Changing an antibody against a Helicobacter pylori transcriptional regulator

A lone cysteine, set in a loop amid leucines, lysines and a phenylalanine, marked the site on the target, a winged helix family transcriptional regulator from Helicobacter pylori. The binder was an antibody Fv. All structures were modeled, so every effect on binding was a prediction rather than a measurement.

Target sequence: MNVKGKKEILAPKTAQLLEYFLEHKGQIISSQALENNLWEQAIDDSTLRTYIKVLRKLLGKDCIETHKGVGYRFNPL

Starting antibody: VH: EVQLVESGGGLVQPGGSLRLSCAASGFTISYYQMHWVRQSPGKGLEWVARILPIASVARYADSVKGRFTISADTSKNTAYLQMNSLRAEDTAIYYCSRAMDMDVIVLQYWGQGTLVTVSS VL: DIQMTQSPILLSASVGDRVTITCRASQDIDNDLAWYQQRTNGSPRLLIYSASNLLSGVPSRFSGSRSGTDFTLTISSLQPEDEADYYCQQYESDRYTFGAGTKVEIK

Computed backbone of the complex, before any changes:
Amino acid sequence: MNVKGKKEILAPKTAQLLEYFLEHKGQIISSQALENNLWEQAIDDSTLRTYIKVLRKLLGKDCIETHKGVGYRFNPL
Amino acid sequence: EVQLVESGGGLVQPGGSLRLSCAASGFTISYYQMHWVRQSPGKGLEWVARILPIASVARYADSVKGRFTISADTSKNTAYLQMNSLRAEDTAIYYCSRAMDMDVIVLQYWGQGTLVTVSS
Amino acid sequence: DIQMTQSPILLSASVGDRVTITCRASQDIDNDLAWYQQRTNGSPRLLIYSASNLLSGVPSRFSGSRSGTDFTLTISSLQPEDEADYYCQQYESDRYTFGAGTKVEIK
């Protein structure tokens, strides 16, 4: 999305979250780390889950693993 | 304005291969789902494959899995469909389509199609 | 895969008639249902997404509705330019599927 290098101004949250997963392929990322790295203010876990649902539709339902009580992992099989 | 132009269709023998191209303009394909949908006279519309280019994540219809490969070259703003081991039932008009938005994945934008004929 | 059962296969009607086309999903697809129009020699054209959302630029005589897994496209007053094939399509799953299509003819 941000073809001019100003990522935080031009990228919607979904694109930012997608890029974060791409940078951390195969790693379990805690829910807290996702929330802290992508939002300037605290959010609840239900908001994160809503974005994860969107990403699963974009990527494929099997590409993002839920690790209950821990976080999520992008596995681009 | 969003435009999609398919090319690479033609006549090919069974067992042969063909590579279709979908040249995109008016947007950068990286964040948009790109799809191939085909249509034959007796079968109507049939979804074939999709890719999210930035992630290189693809999905395929069962009828083409293992024979077709969807890919994207973001530097050329082009999606591709490599079709191998072609069969007579693959004869169709092949459409390239783009999702409405990054988050809204219904197929809004369509090209004009390219005809693939597989005949012995 | 999710099967989309579309009916009727052929619909013959007069200008001004109310026309309904139905599509039933083999399982719950939420509202992830689209309707397409395809005129002779044309590419598919999106009419409705999310079951009932009319795409900008599509005439208001077109509407969509949902009851469970049953979806309906309605043309409130058929016009000559509405003669076309119509397809439903689910986009809930990773693998999209279309209905078999409905040909709408003007008597």
């Amino acid at each position: 999305m941000n073809v001019k290098g100003k990522k935080e101004i031009l990228a919607p949250k979904t694109a930012q979250l997608l890029e974060y997963f791409l940078e951390h392929k195969g790693q379990i990322i805690s829910s807290q780390a996702l929330e802290n790295n992508l939002w300037e203010q605290a959010i609840d876990d239900s908001t994160l889950r809503t974005y994860i649902k969107v990403l699963r539709k974009l990527l494929g339902k099997d590409c993002i693993e839920t690790h209950k009580g821990v976080g999520y992992r992008f596995n681009p099989l | 304005e969003v435009q999609l132009v398919e090319s690479g269709g033609g006549l090919v023998q069974p067992g042969g291969s063909l590579r279709l191209s979908c040249a995109a303009s008016g947007f950068t394909i990286s964040y948009y789902q790109m799809h191939w949908v085909r249509q034959s006279p007796g079968k109507g519309l049939e979804w074939v494959a999709r890719i999210l280019p930035i992630a290189s994540v693809a999905r395929y219809a069962d009828s083409v899995k293992g024979r077709f490969t969807i890919s994207a070259d973001t530097s050329k703003n082009t999606a591709y469909l490599q079709m191998n081991s072609l069969r007579a039932e693959d004869t169709a008009i092949y459409y390239c389509s783009r999702a409405m938005d990054m988050d809204v994945i219904v197929l809004q934008y369509w090209g004009q199609g390219t005809l693939v004929t597989v005949s012995s | 895969d999710i099967q989309m059962t579309q009916s009727p296969i052929l619909l013959s009607a007069s200008v001004g008639d109310r026309v309904t086309i139905t599509c039933r999903a083999s399982q719950d697809i939420d509202n992830d249902l689209a309707w397409y129009q395809q005129r002779t020699n044309g590419s598919p054209r999106l009419l409705i997404y999310s079951a009932s959302n009319l795409l900008s630029g599509v005439p208001s005589r077109f509407s969509g509705s949902r009851s469970g897994t049953d979806f309906t496209l309605t043309i409130s007053s058929l016009q000559p330019e509405d003669e076309a094939d119509y397809y439903c399509q689910q986009y809930e799953s990773d693998r999209y599927t279309f209905g078999a299509g409905t040909k709408v003819e003007i008597k």

Numbering ran sequentially along each chain, not by an antibody scheme. Initially, the heavy chain covered a nonpolar patch around target L58, L59 and C63, while light-chain acids paired with target K57 and K61. Each mutant was made from, and compared with, the working design, the best so far.

1. Changing heavy-chain L to Q at position 52 and D to G at position 103 gave a mutant that ranked worse. L52 had rested against target L58 and L59, and D103 had hydrogen-bonded to target T14. The mutant could not be placed reliably, so the loss of those contacts was only a likely cause.

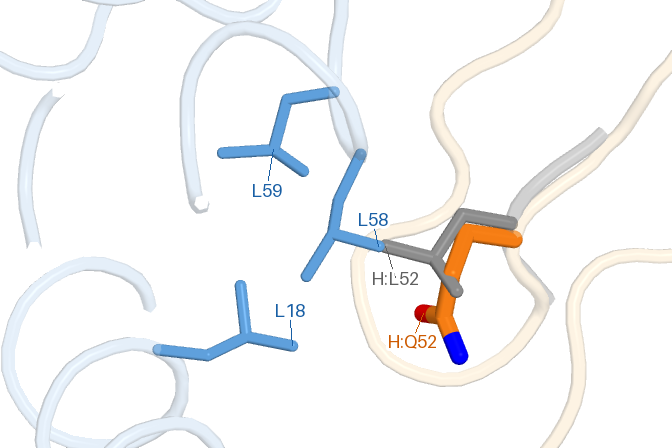
Heavy-chain L to Q at position 52, overlaid on the earlier pose, with the old side chain gray, the new one orange, and target L18, L58 and L59 blue. Dashes in these pictures mark polar contacts in a single prediction; some don't hold up in repeat predictions, and the text doesn't count them.

2. With heavy-chain A to Y at position 55 and light-chain D to G at position 94, the antibody ranked far worse. A55 had grazed target L22, L59 and F74, and D94 had bonded to the backbone of target K61. No dependable pose emerged, but tyrosine may have been too bulky, or glycine too flexible.

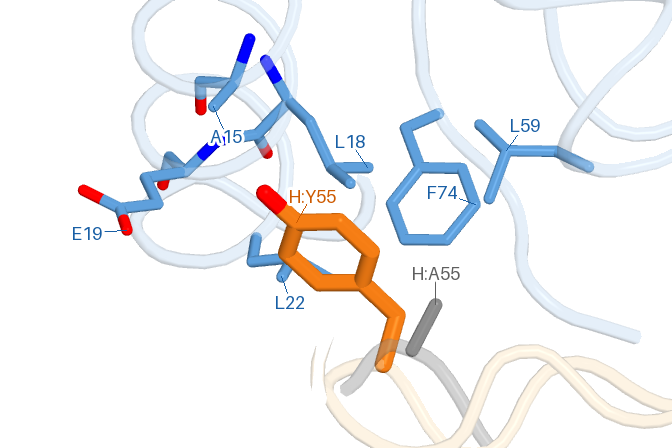
Heavy-chain A to Y at position 55, overlaid on the earlier pose near target L22, L59 and F74.

3. Heavy-chain Y to L at position 32 plus light-chain Y to W at position 96 was predicted to be helpful. Neither position contacted the target steadily before or after, and heavy-chain R50 lost a hydrogen bond to the backbone of target K57, so the contacts did not explain the gain. Both changes entered the working design.

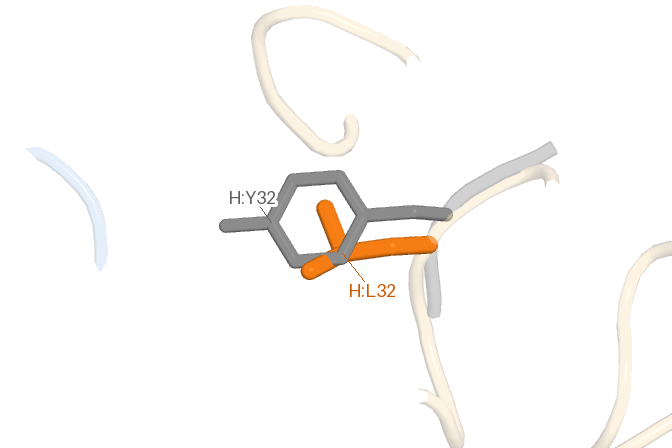
Heavy-chain Y to L at position 32, with no target residue near enough to draw.

4. A mutant combining heavy-chain V to I at position 57, heavy-chain D to E at position 103 and light-chain R to T at position 95 outperformed the working design in silico and replaced it. V57 had been touching only target L59, whereas the larger isoleucine also reached C63, F74 and P76. E103 kept the hydrogen bond to target T14 and added packing there, while position 95 still had no steady contact. Heavy-chain R50 and R59 gained bonds to the target backbone, though L52 drew away from target L59. Fuller nonpolar packing plausibly helped, but no change was tested alone.

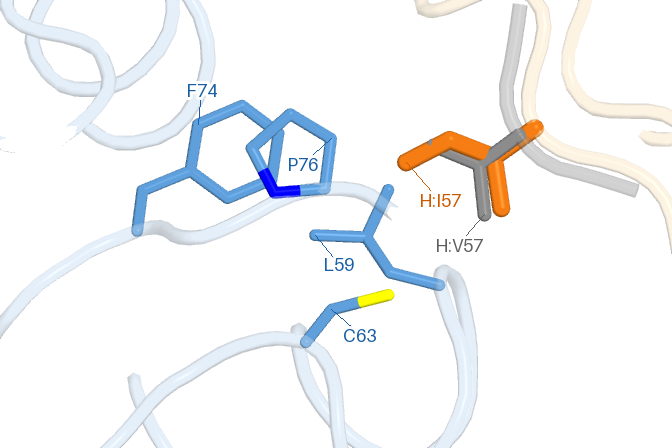
Heavy-chain V to I at position 57, with target L59, C63, F74 and P76.

5. Three heavy-chain changes, Y to S at position 31, I to V at position 57 and E to R at position 103, were together predicted to be very harmful. Y31 had lain across target A15, L18 and E19, hydrogen-bonding to E19, and serine kept none of this. Valine fell short of target F74 and P76, and arginine lost target T14. Any of these losses could have mattered.

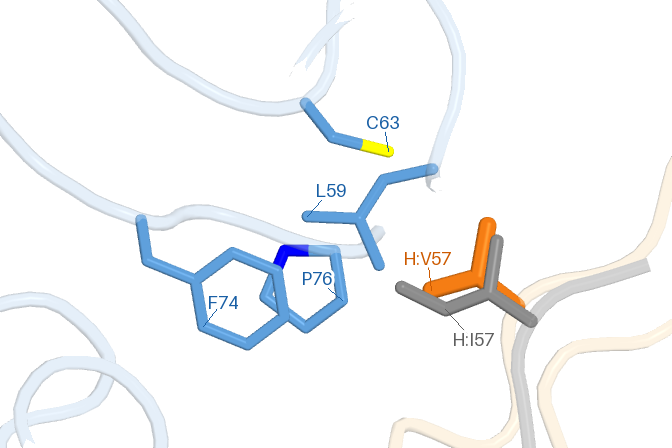
Heavy-chain I to V at position 57, with target L59, C63, F74 and P76.

6. The mutant with heavy-chain Y to E at position 31 and I to L at position 105 was predicted to bind more weakly. Leucine kept contact with target K57 and added L58. Glutamate, however, traded the ring's packing and hydrogen bond for a negative charge beside target E19, making it the likelier liability.

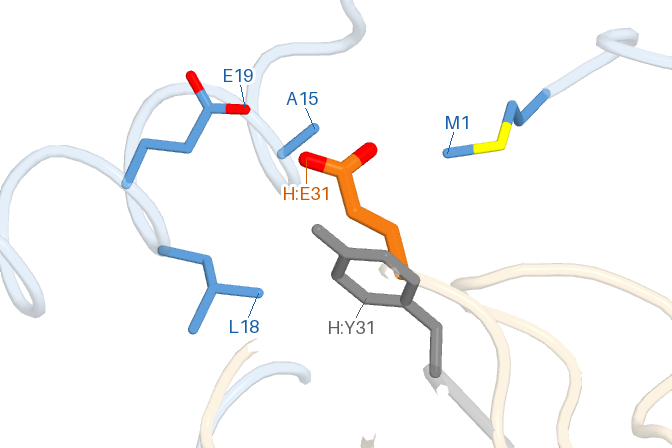
Heavy-chain Y to E at position 31, near target A15, L18 and E19.

7. Heavy-chain A to W at position 55, paired with light-chain E to D at position 92, ranked far worse. Tryptophan spread over target A15, L18, E19 and L22, while heavy-chain Y31 lost its hold on L18 and E19, suggesting that the two rings competed for one surface. D92 kept the salt bridge to target K61 but lost the backbone hydrogen bond.

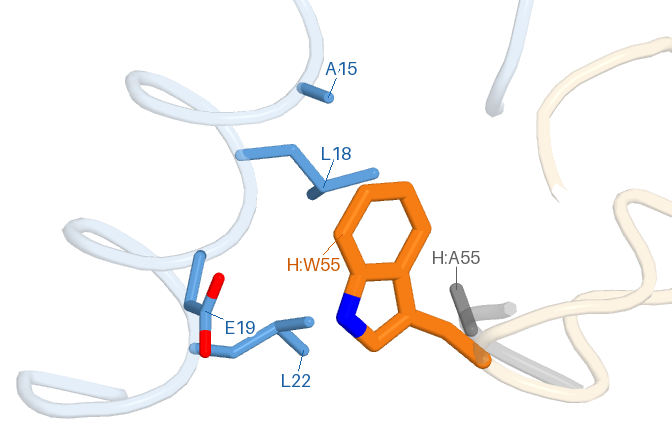
Heavy-chain A to W at position 55, with the old binder overlaid on the new pose near target A15, L18, E19 and L22.

8. After heavy-chain E to Q at position 103 and I to L at position 105, the antibody was predicted to bind more tightly and became the working design. Q103 gave up target T14 but stayed against V54, and L105 again reached target L58 as well as K57. Heavy-chain Q33 gained a bond to the backbone of target K57 and L52 regained target L59, although heavy-chain R59 and M102 each lost a contact. A closer fit around the target leucines may have outweighed the losses. The result also pointed toward E31 as the problem in mutant 6.

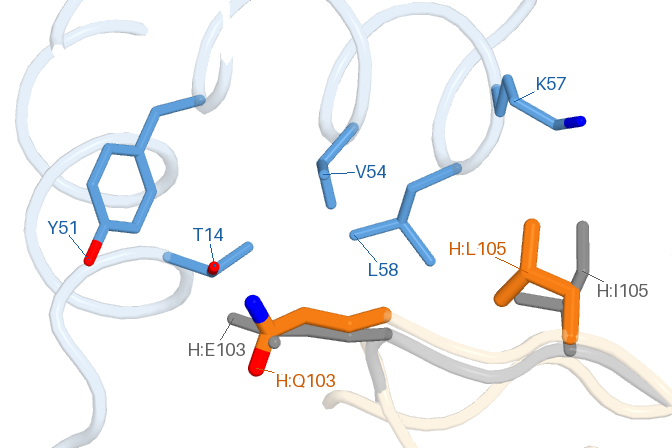
Heavy-chain E to Q at position 103 and I to L at position 105, with target T14, V54, K57 and L58.

9. Combining heavy-chain L to F at position 52 with light-chain D to Y at position 30 made the antibody underperform badly in silico. Phenylalanine added target L18, but heavy-chain Y31 and I54 lost target A15 and L22, respectively, as though the ring had crowded them. Tyrosine also removed the salt bridge between D30 and target K53.

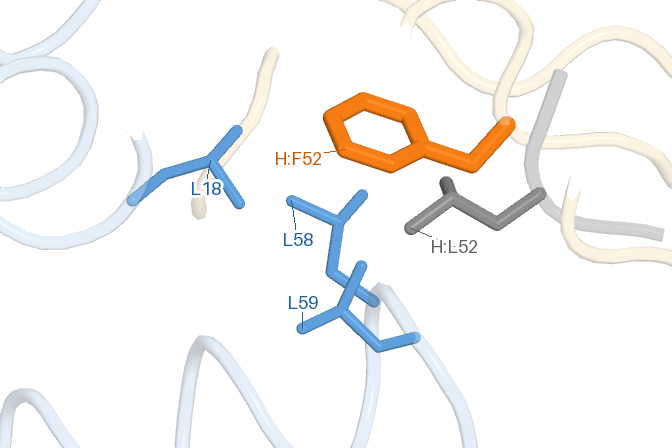
Heavy-chain L to F at position 52, with target L18, L58 and L59.

10. Heavy-chain L to R at position 105 and light-chain E to D at position 92 led to much weaker predicted binding. Arginine still lay against target K57 and L58, but its positive charge probably repelled the lysine. D92 switched from target K61 to K57, and light-chain D94 lost its packing against K61.

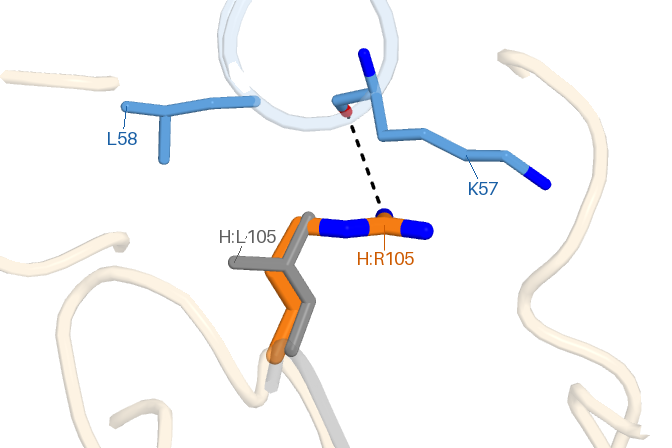
Heavy-chain L to R at position 105, beside target K57 and L58.

11. A mutant carrying heavy-chain Y to S at position 31 and R to L at position 50 ranked far worse. Its pose was too uncertain to interpret. R50 had only brushed target residues 57 to 60, so losing the fuller contacts of Y31 seemed the likelier cause, though the arginine may also have mattered.

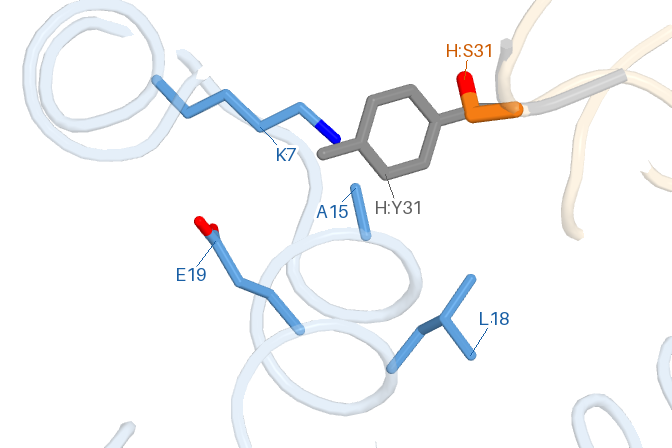
Heavy-chain Y to S at position 31, with target K7, A15, L18 and E19.

12. When heavy-chain Y to S at position 31 came with light-chain E to D at position 92, the mutant again ranked far worse. D92 bridged both target K57 and K61, yet S31 had no steady partner, and heavy-chain Q33 and light-chain D94 each lost a contact. An extra salt bridge apparently could not compensate.

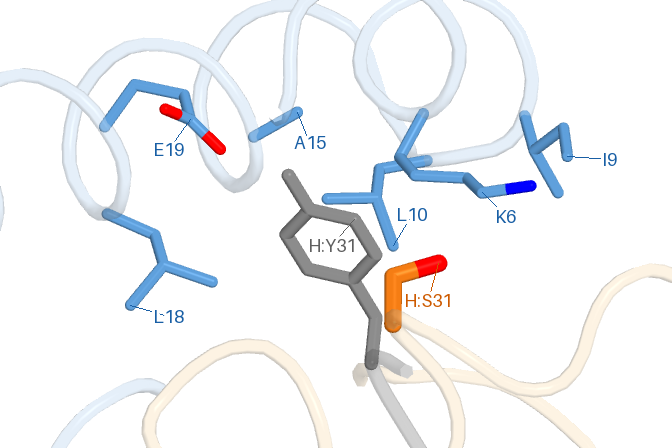
Heavy-chain Y to S at position 31, with target residues including L10, A15, L18 and E19.

13. Heavy-chain L to H at position 52, with light-chain E to G at position 92 and D to H at position 94, was predicted to be severely harmful. No trustworthy complex was obtained. The changes put a polar ring where leucine had met target L58 and L59 and removed both acids beside target K61, either of which could have been costly.

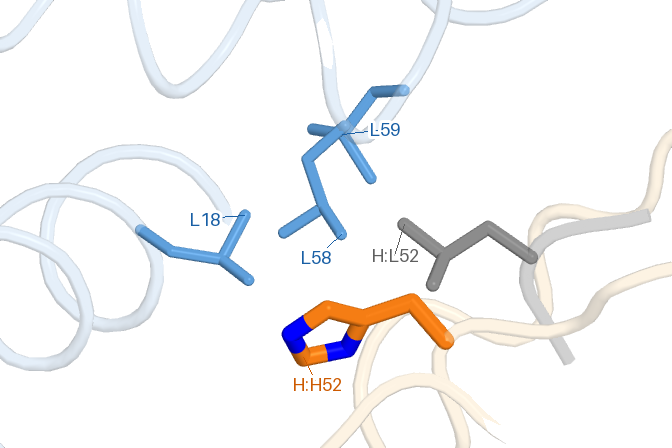
Heavy-chain L to H at position 52, with target L18, L58 and L59.

14. With heavy-chain L to I at position 52 and M to K at position 102, the antibody greatly underperformed in silico. L52 had touched target L58 and L59, and M102 target T14 and A15, but the new pose was unresolved. Isoleucine's branch near the backbone may have fitted poorly, or lysine may have brought charge onto an uncharged surface.

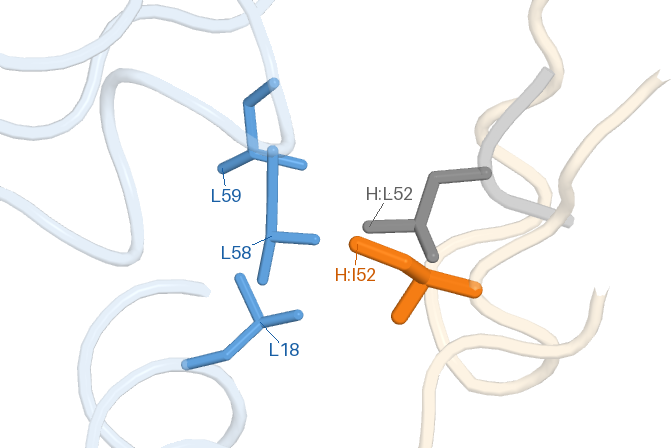
Heavy-chain L to I at position 52, with target L18, L58 and L59.

15. The pairing of heavy-chain Q to D at position 103 and light-chain E to D at position 92 was predicted to bind far more weakly. D103 recovered the hydrogen bond to target T14 but left V54, while D92 lost both its bonds to target K61. The shorter side chains may have lacked the necessary reach.

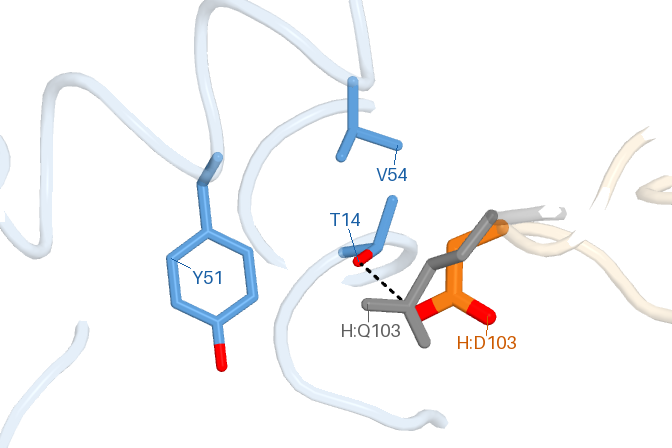
Heavy-chain Q to D at position 103, with target T14, Y51 and V54.

16. Heavy-chain R to E at position 59 plus light-chain E to Q at position 92 ranked worse. R59 had only skimmed target L59, G60 and C63, and E59 found no steady partner. Neutral Q92 lost target K61, and light-chain D94 lost its bond to that lysine's backbone, suggesting that the charge at position 92 had helped anchor the loop.

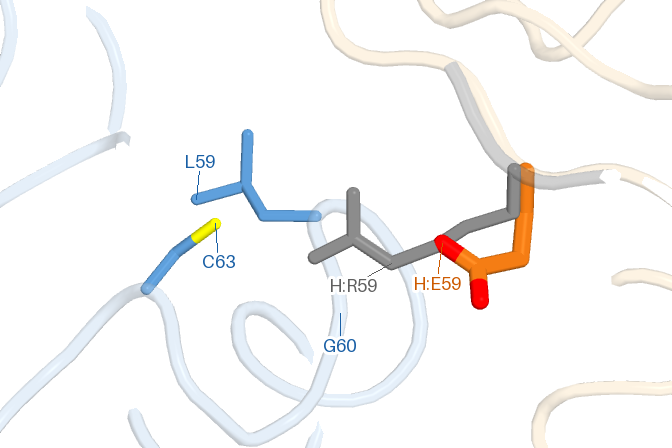
Heavy-chain R to E at position 59, near target L59, G60 and C63.

Mutant 8 was the best overall and ranked far better than the start, with a confidently modeled interface. It carried heavy-chain L32, I57, Q103 and L105, and light-chain T95 and W96.

Final antibody: VH: EVQLVESGGGLVQPGGSLRLSCAASGFTISYLQMHWVRQSPGKGLEWVARILPIASIARYADSVKGRFTISADTSKNTAYLQMNSLRAEDTAIYYCSRAMDMQVLVLQYWGQGTLVTVSS VL: DIQMTQSPILLSASVGDRVTITCRASQDIDNDLAWYQQRTNGSPRLLIYSASNLLSGVPSRFSGSRSGTDFTLTISSLQPEDEADYYCQQYESDTWTFGAGTKVEIK

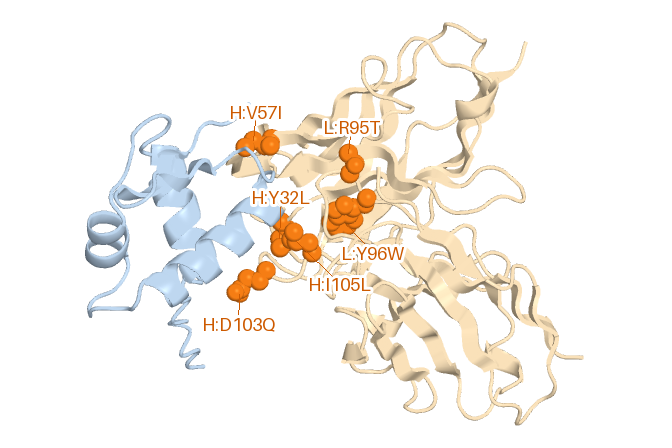
The final complex, with the target pale blue, the binder pale orange and side chains differing from the start as orange spheres.

The predictions favored medium-sized nonpolar side chains at the center: heavy-chain L52 against target L58 and L59, heavy-chain I57 against target L59, C63, F74 and P76, and heavy-chain L105 against target K57 and L58. On the neighboring helix, they favored a ring that could hydrogen-bond to target E19, supplied by heavy-chain Y31 and supported by nonpolar I54 and M102. Heavy-chain Q33 bonded to the target backbone, and neutral Q103 covered target V54. Light-chain acids suited the target lysines, with D30 at K53, D32 at K57, and E92 and D94 at K61.

Because changes always came in groups, these preferences remained inferences. Within that limit, the predictions argued against replacing heavy-chain Y31 or L52, placing large rings at heavy-chain position 55, adding positive charge at heavy-chain positions 102, 103 or 105, and shortening or neutralizing the light-chain acids.